# Fitting a helical minibinder to a bacterial phosphate transport regulator

The surface this binder covered on its target, a bacterial phosphate transport regulator, had two main parts. One was the N-terminal stretch, which ran into a helix rich in phenylalanine. The other was a loop from further along the chain, where hydrophobic side chains sat beside charged ones.

Target sequence: MKIDRFFQLFIVKEKKFYPLYISQLEIINKAAQELKSLFLESNYEAQKELYKRINSLEMEGDHITGRIYEELEQTFVTPFDREDIHILAYRIDTFLDFIHDSARKQVMYKPKNTYKDMITIADYIIELSGLLKEMVGKLEYIMKQHEDILTKAKRVKDIERLVDQLYENFNSFLFENEKDAIELVKHKNIVQSLEDATDRAKDVSDCIRSIIVKQA

Starting binder, 68 residues: SREEMLQRLIDSTQRYQREAIAELRRRGDERGAARMAASLARLQAAPRDQNVLSRAVLLVYRTSKELD

Folding the sequences together gives this model.
Amino acid sequence: MKIDRFFQLFIVKEKKFYPLYISQLEIINKAAQELKSLFLESNYEAQKELYKRINSLEMEGDHITGRIYEELEQTFVTPFDREDIHILAYRIDTFLDFIHDSARKQVMYKPKNTYKDMITIADYIIELSGLLKEMVGKLEYIMKQHEDILTKAKRVKDIERLVDQLYENFNSFLFENEKDAIELVKHKNIVQSLEDATDRAKDVSDCIRSIIVKQA
Amino acid sequence: SREEMLQRLIDSTQRYQREAIAELRRRGDERGAARMAASLARLQAAPRDQNVLSRAVLLVYRTSKELD
Repeated sequence: MKIDRFFQLFIVKEKKFYPLYISQLEIINKAAQELKSLFLESNYEAQKELYKRINSLEMEGDHITGRIYEELEQTFVTPFDREDIHILAYRIDTFLDFIHDSARKQVMYKPKNTYKDMITIADYIIELSGLLKEMVGKLEYIMKQHEDILTKAKRVKDIERLVDQLYENFNSFLFENEKDAIELVKHKNIVQSLEDATDRAKDVSDCIRSIIVKQA
Repeated sequence: SREEMLQRLIDSTQRYQREAIAELRRRGDERGAARMAASLARLQAAPRDQNVLSRAVLLVYRTSKELD
């Protein structure tokens, strides 16, 4: 059975979503690295410059998210259900939003100290962004690579649990050791935003897992 | 026009689905024929549902590769 060239045109167009998801996660990876640099930076004016870069990356990510929605409106044939294309883009964008929010709070609240746990969680966020980028990069080849995607999803879940544990231990440490209640609240709010970012990364992974199940 | 392209795609997809059902049955692939017939029924019931259409188009494409 042979299909004509008109029909084949719609098959080719369905592939344009994958580079856009990869671009979202490239931006997130850069933002996560800048977030780590921001926590390591002791000079407040330098911290503000790092935040300006993260804010610019958040704006670039928002533009790519909008581009995905525009392409969805213009595309008749999609690689998976249209709701899932939209939800995946939305959840990836939300992951970036919490990375940005963590950086914003650090600069706005001006805590006196930076604790090692903030840097450890930032390292986990960098790893999460890398895992998610690999997972979306394999999504086009889901029938051949779903096992590798699911292995990476397991690591995402493991990191989310590790960060949740770190978050609880850090809060316990703050209540025991931070004598200034205002400083305690600053650090608690910042670390909550970091933990929220790891939850959003898990939400992206769960969305990809749902897409795999629907393809089966 | 965009509307004309969409209607032409719907019509082409249904035509290819009928051809595929006939060929799959001729080859004795009753599971494949049943899957394609269910896809055709879903598209006939909701031809403008773009998820239904996308799934039908992709099933036709995959089936055409298998039958070559």

The binder's first helix lay along target Phe6, Phe7 and Phe10, reaching Phe76 at one end and Met1 and Asp4 at the other. Its third helix followed the target from Phe76 to Glu83 and crossed to Ile3, Phe7 and Ile11. Each variant made one substitution in the running best, the top design up to that point. All structures and binding effects here came from computation, not measurement.

## The third helix and the target loop

Swapping binder Gln50 to Leu gave a stronger predicted binder. The glutamine had both hydrogen bonded to target Arg82 and rested against it. Leucine gave up the bond but kept the packing, and binder Leu9 picked up a contact with target Phe6. Arginine has a hydrocarbon stem beneath its charged tip, and a nonpolar neighbor may have suited that stem better. This variant became the running best.

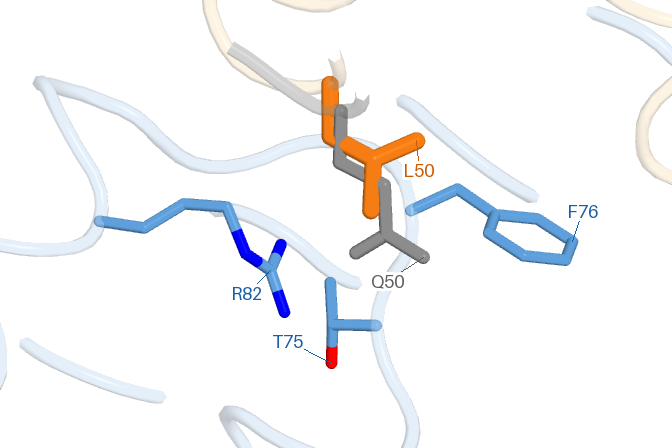
Binder Gln50 to Leu beside target Thr75, Phe76 and Arg82, with the old side chain in gray, the new one in orange and target residues in blue. Only one of the repeated predictions is pictured each time, with dashes for its possible hydrogen bonds; the text counts only contacts that most of the models share.

The Leu58 to His variant was expected to bind more tightly than the running best. Leucine had leaned on target Glu14, Val77 and Pro79, whereas histidine formed hydrogen bonds to Glu14 and the backbone of Thr78. Binder Thr13 also met target Phe7, and binder Val57 met target Ile11. Histidine can both donate and accept hydrogen bonds, so it probably satisfied polar groups that leucine had only covered. His58 was carried forward alongside Leu50.

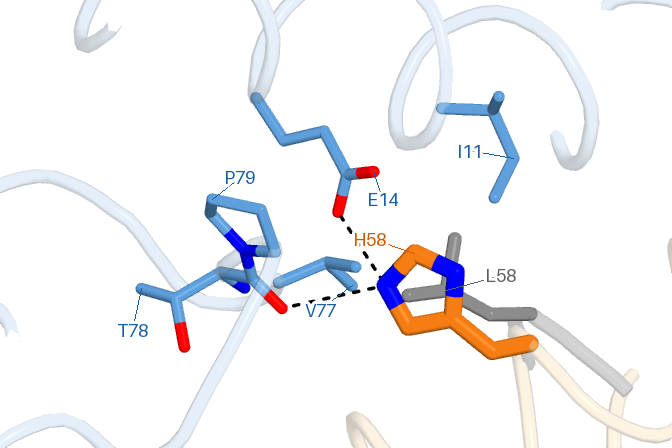
Binder Leu58 to His among target Ile11, Glu14, Val77, Thr78 and Pro79.

## The first helix and the N-terminal stretch

Changing binder Tyr16 to Val destabilized the modelled complex. Tyrosine had lain against target Ile3 and Phe7 while hydrogen bonding to both the side chain and backbone of Asp4. Valine, short and without a polar group, reached only target Met1. Binder Ser64 found new contacts with target Met1 and Ile3, but binder Asp68 lost its bond to the Met1 backbone. The rearrangement apparently could not replace the tyrosine, which stayed.

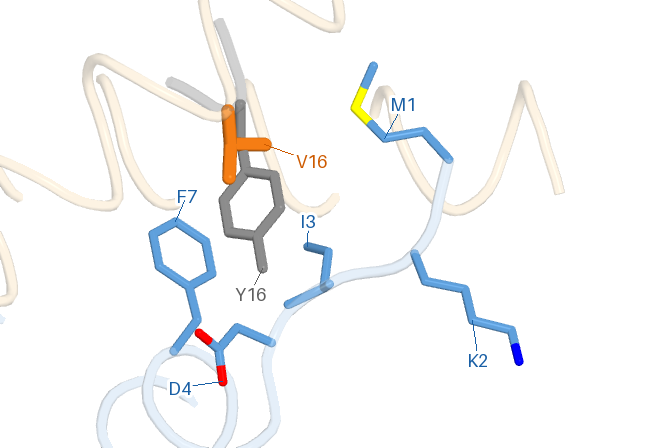
Binder Tyr16 to Val near target Met1, Lys2, Ile3, Asp4 and Phe7.

The prediction for binder Leu9 to Tyr was a large loss. Leucine had nestled among target Phe6, Phe7 and Phe10. Tyrosine kept those partners, reached target Val77 and added a hydrogen bond to the Phe7 backbone, so the contacts alone did not explain the result. The rigid ring may have been a poor shape for the space.

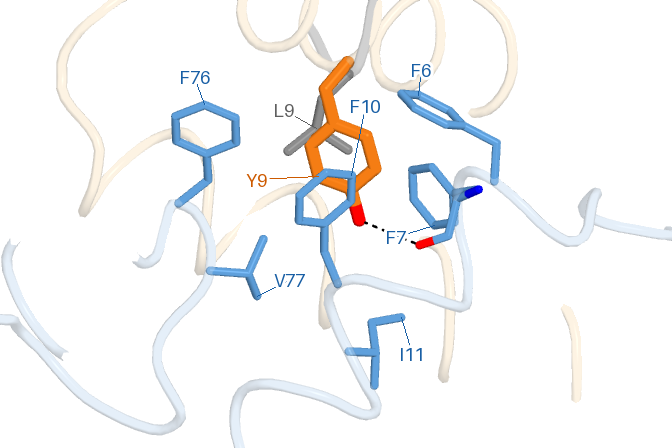
Binder Leu9 to Tyr among target Phe6, Phe7, Phe10, Ile11, Phe76 and Val77.

## Around Phe76 and the phenylalanine cluster

After Leu50 to Ile, the binder showed a steep drop in computed affinity. Both isomers touched target Phe76 and Arg82, but contacts disappeared elsewhere: binder Met5 left target Phe76, binder Thr13 left target Phe7, and binder Ser54 left target Val77. Isoleucine branches right next to the backbone, which may have changed how the helices settled. Being hydrophobic was evidently not enough at position 50.

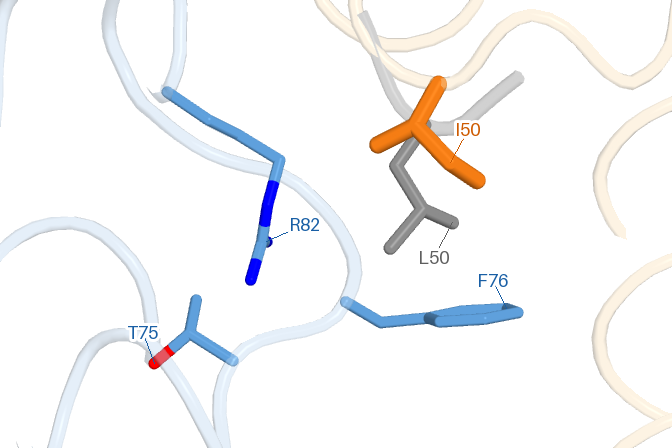
Binder Leu50 to Ile beside target Thr75, Phe76 and Arg82.

Replacing binder Thr13 with Ile produced a weaker binder in the model. Either side chain rested on target Phe7. With isoleucine, binder Tyr16 and Ser64 gained contacts with target Met1, while binder Leu9 lost Phe7. The larger residue may have nudged its neighbor off that ring.

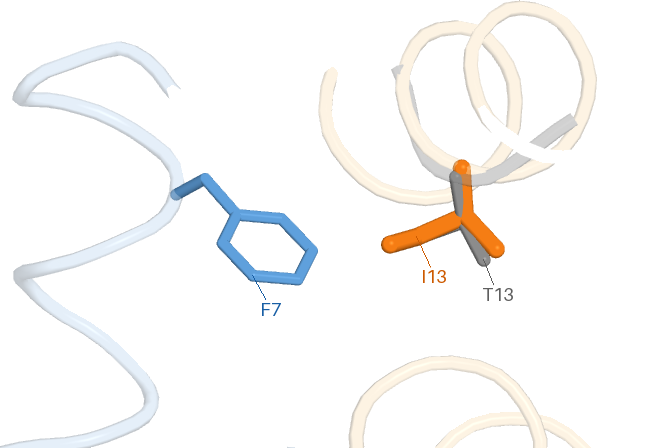
Binder Thr13 to Ile next to target Phe7.

The Leu9 to Glu variant was predicted to bind far less tightly than the running best. Glutamate kept target Phe10 but lost Phe6 and Phe7, and binder Met5 came away from target Phe6, Phe10 and Phe76. Taking a carboxylate out of water is costly, and these rings offered no positive charge in return, which likely loosened the whole patch.

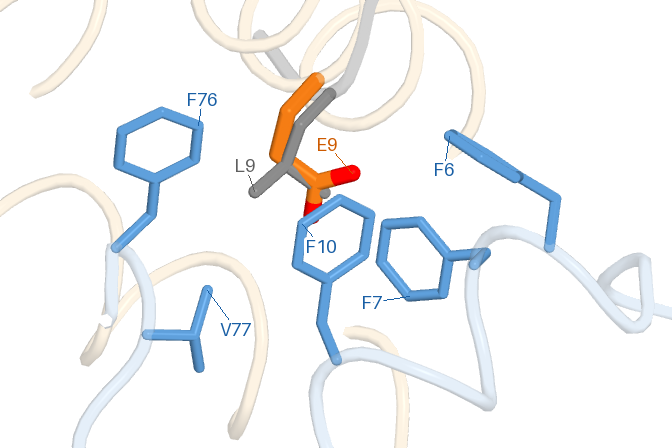
Binder Leu9 to Glu among target Phe6, Phe7, Phe10, Phe76 and Val77.

## The two ends of the binder

Changing binder Arg2 to Trp made the computed complex less stable. Arginine had lain against target Phe76 and hydrogen bonded to the backbone of Glu73. Tryptophan preserved only the Phe76 contact. A long, flexible donor seemed to serve this spot better than a broad aromatic surface.

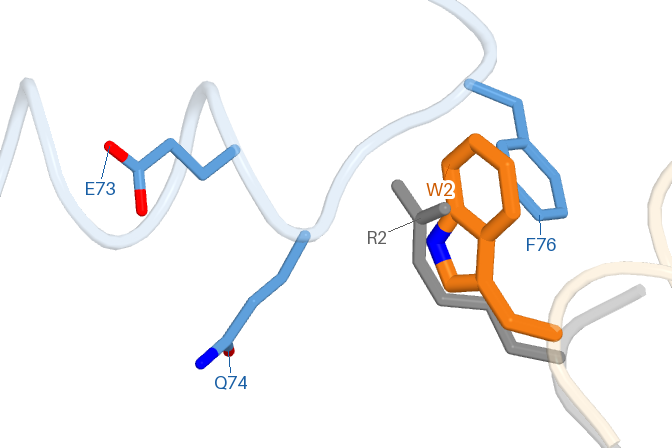
Binder Arg2 to Trp near target Glu73, Gln74 and Phe76.

For binder Asp68 to Leu, the predicted result was a heavy loss. This last residue of the chain had hydrogen bonded to the backbone of target Met1, something a leucine side chain cannot do. However, the variant could not be placed on the target with any confidence, so its contacts were unknown and the missing bond was only a possible cause.

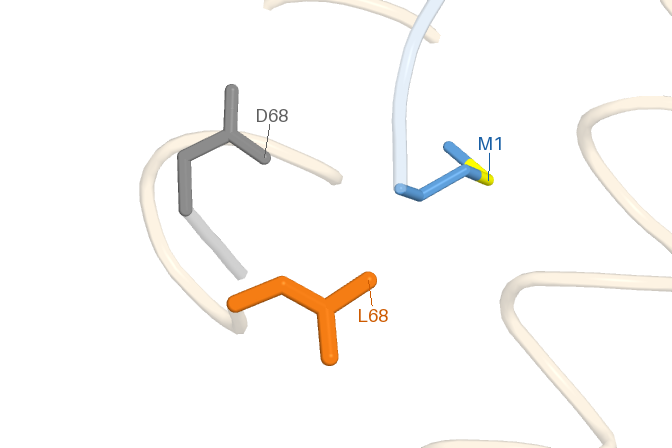
Binder Asp68 to Leu near target Met1, with the variant laid onto the earlier design's pose.

## Along the length of the first helix

With Ser12 to Lys, the binder's predicted affinity roughly matched the running best. Serine had only grazed target Phe6 and Phe7. Lysine lay against Phe6 and Asp4 and formed a salt bridge with the aspartate, while binder Leu9 lost target Phe6. The gain and loss may have cancelled, and salt bridges near water often contribute little. Serine was retained.

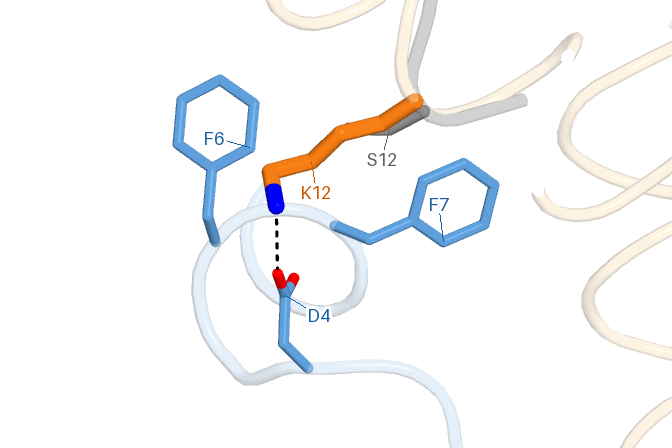
Binder Ser12 to Lys near target Asp4, Phe6 and Phe7.

Swapping binder Met5 to Arg left modelled binding about where it was. Methionine had touched target Phe6, Phe10 and Phe76. Arginine gave that up and placed its positive charge near target Lys13. Both changes looked unfavorable, so the contacts did not account for the tolerance. The running best kept its methionine.

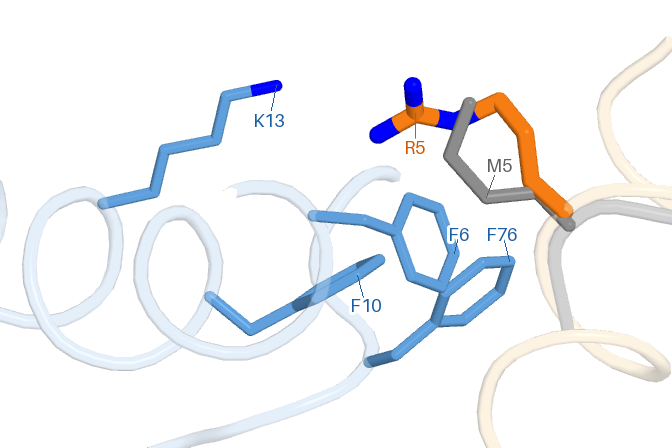
Binder Met5 to Arg near target Phe6, Phe10, Lys13 and Phe76.

The Thr13 to Phe variant was expected to bind much less tightly. The new ring still met target Phe7, and binder Ser54 gained a hydrogen bond to target Thr78. But binder Met5 lost target Phe6 and Phe10, and binder Tyr16 lost its bond to the target's Asp4 side chain. Losses on both sides of position 13 suggested that the extra bulk had shifted the helix.

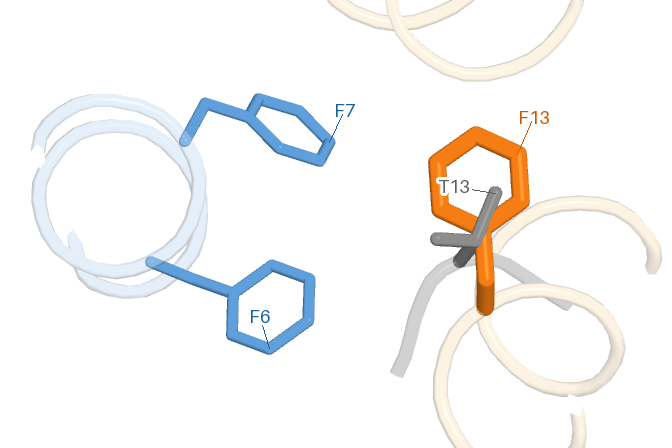
Binder Thr13 to Phe beside target Phe6 and Phe7.

Changing binder Leu9 to Met destabilized the predicted complex. Methionine touched target Phe6, Phe7 and Phe10 just as leucine had, leaving no obvious explanation in the contacts. Its flexible chain may have filled the space less snugly. Taken with tyrosine and glutamate, this pointed to a site that favored leucine's shape as well as its nonpolar character.

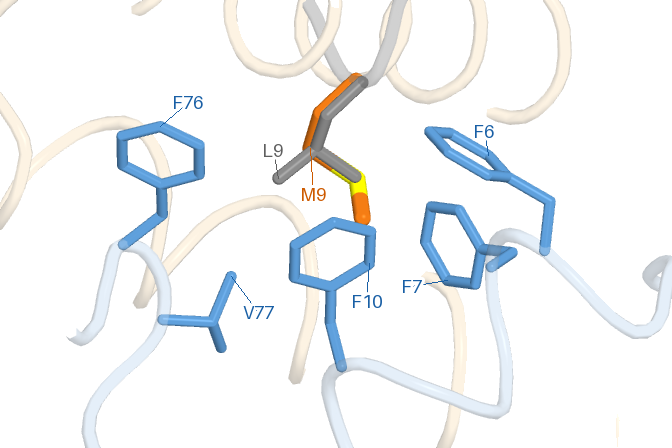
Binder Leu9 to Met among target Phe6, Phe7, Phe10, Phe76 and Val77.

The computed effect of binder Thr13 to Leu was a large loss. Leucine kept the contact with target Phe7, but binder Tyr16 lost that ring and its hydrogen bonds to target Asp4. New contacts, from binder Ser12 to target Phe7 and from binder Tyr16 and Glu19 to target Met1, did not compensate. Every larger hydrophobic residue tried here had disturbed a neighbor, suggesting little room to spare.

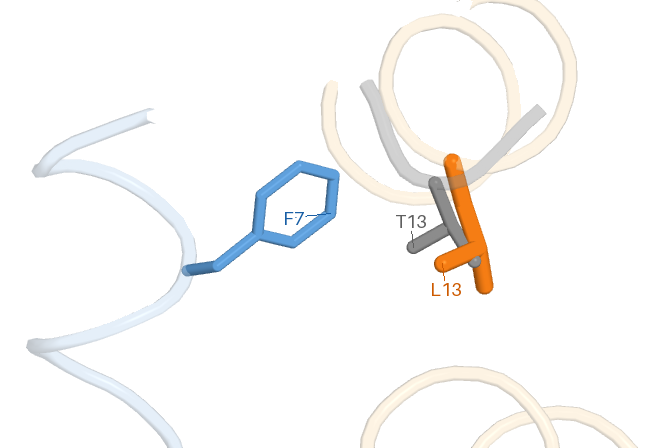
Binder Thr13 to Leu next to target Phe7.

After Leu6 to Asp, the binder's expected affinity fell sharply. Aspartate still touched target Phe76, as leucine had, and binder Leu9 and Leu53 now reached that ring too. However, binder Arg2 lost both Phe76 and its bond to the target's Glu73 backbone, and binder Met5 lost target Phe10. A short, charged side chain was probably a poor cover for an aromatic ring.

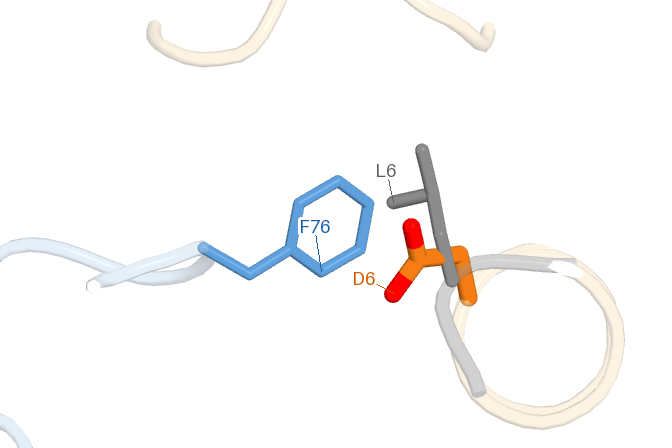
Binder Leu6 to Asp next to target Phe76.

## Both helices at Phe7

Substituting binder Val57 with Ile gave a weaker predicted binder. Both residues sat against target Phe7, Ile11 and Val77, so the contacts did not reveal why. Valine may already have filled this hydrophobic space, leaving the extra carbon to crowd it.

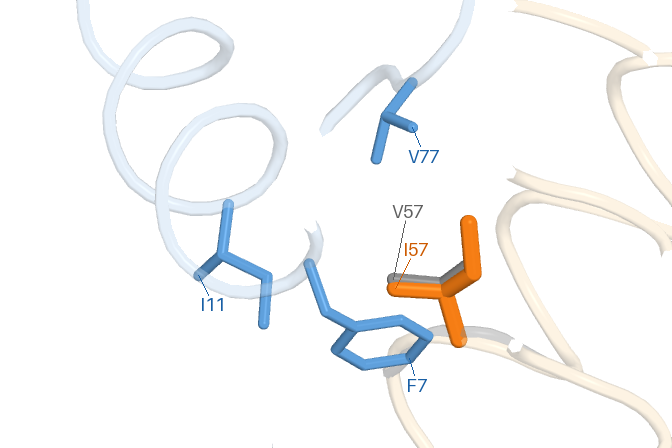
Binder Val57 to Ile among target Phe7, Ile11 and Val77.

The Tyr16 to His variant was predicted to bind less tightly than the running best. Histidine preserved the packing on target Ile3 and Phe7 and the hydrogen bonds to Asp4, which it also rested against. Binder Ser12 and Arg15 gained polar contacts with target Asp4, and binder Ser64 with the target's Met1 backbone, but binder Leu9 lost target Phe7. Since both histidine and valine fell short, the size of tyrosine's ring may have mattered along with its hydrogen bonding.

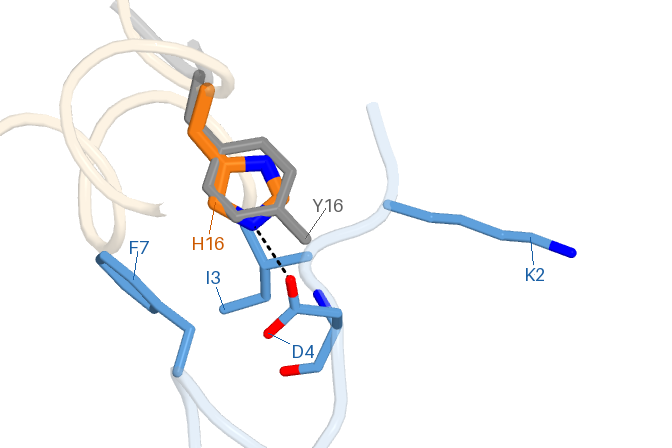
Binder Tyr16 to His near target Lys2, Ile3, Asp4 and Phe7.

## The whole interface

The best design overall combined Gln50 to Leu with Leu58 to His. It was predicted to bind far better than the starting design, with a confidently modelled interface.

Final binder: SREEMLQRLIDSTQRYQREAIAELRRRGDERGAARMAASLARLQAAPRDLNVLSRAVHLVYRTSKELD

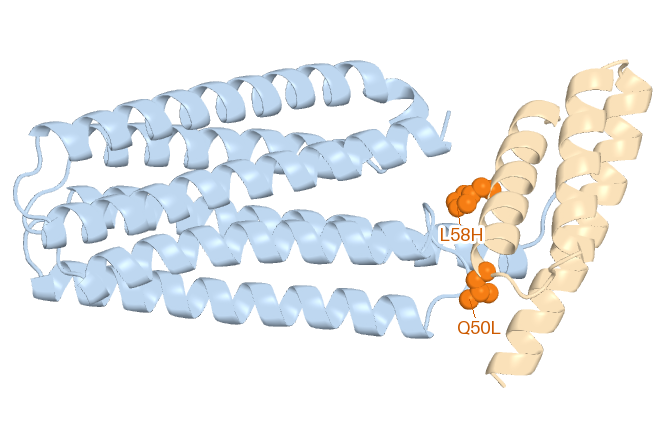
The final complex, with the target in pale blue, the binder in pale orange and the side chains that differ from the start as orange spheres.

Against this target, the predictions favored a closely fitted hydrophobic center. Binder Leu9 sat among the target's Phe6, Phe7 and Phe10, with small side chains, Thr13 and Val57, beside Phe7. Binder Leu6 and Leu50 covered target Phe76, with Leu50 also lying against Arg82.

Around that center, the predictions favored side chains able to hydrogen bond: binder His58 to target Glu14 and the Thr78 backbone, Arg2 to the target's Glu73 backbone, and Tyr16 to target Asp4, with its large ring on Ile3 and Phe7. Binder Asp68 also looked worth keeping, though on less certain evidence. Binder positions 5 and 12 each tolerated a positive charge without benefit.

The models argued against acidic residues at binder positions 6 and 9, extra bulk at 13 and 57, smaller residues at 16, and even conservative replacements for leucine at 9 and 50. Added contacts were an unreliable guide, and many of the predicted losses came with neighboring residues slipping off their partners on the target.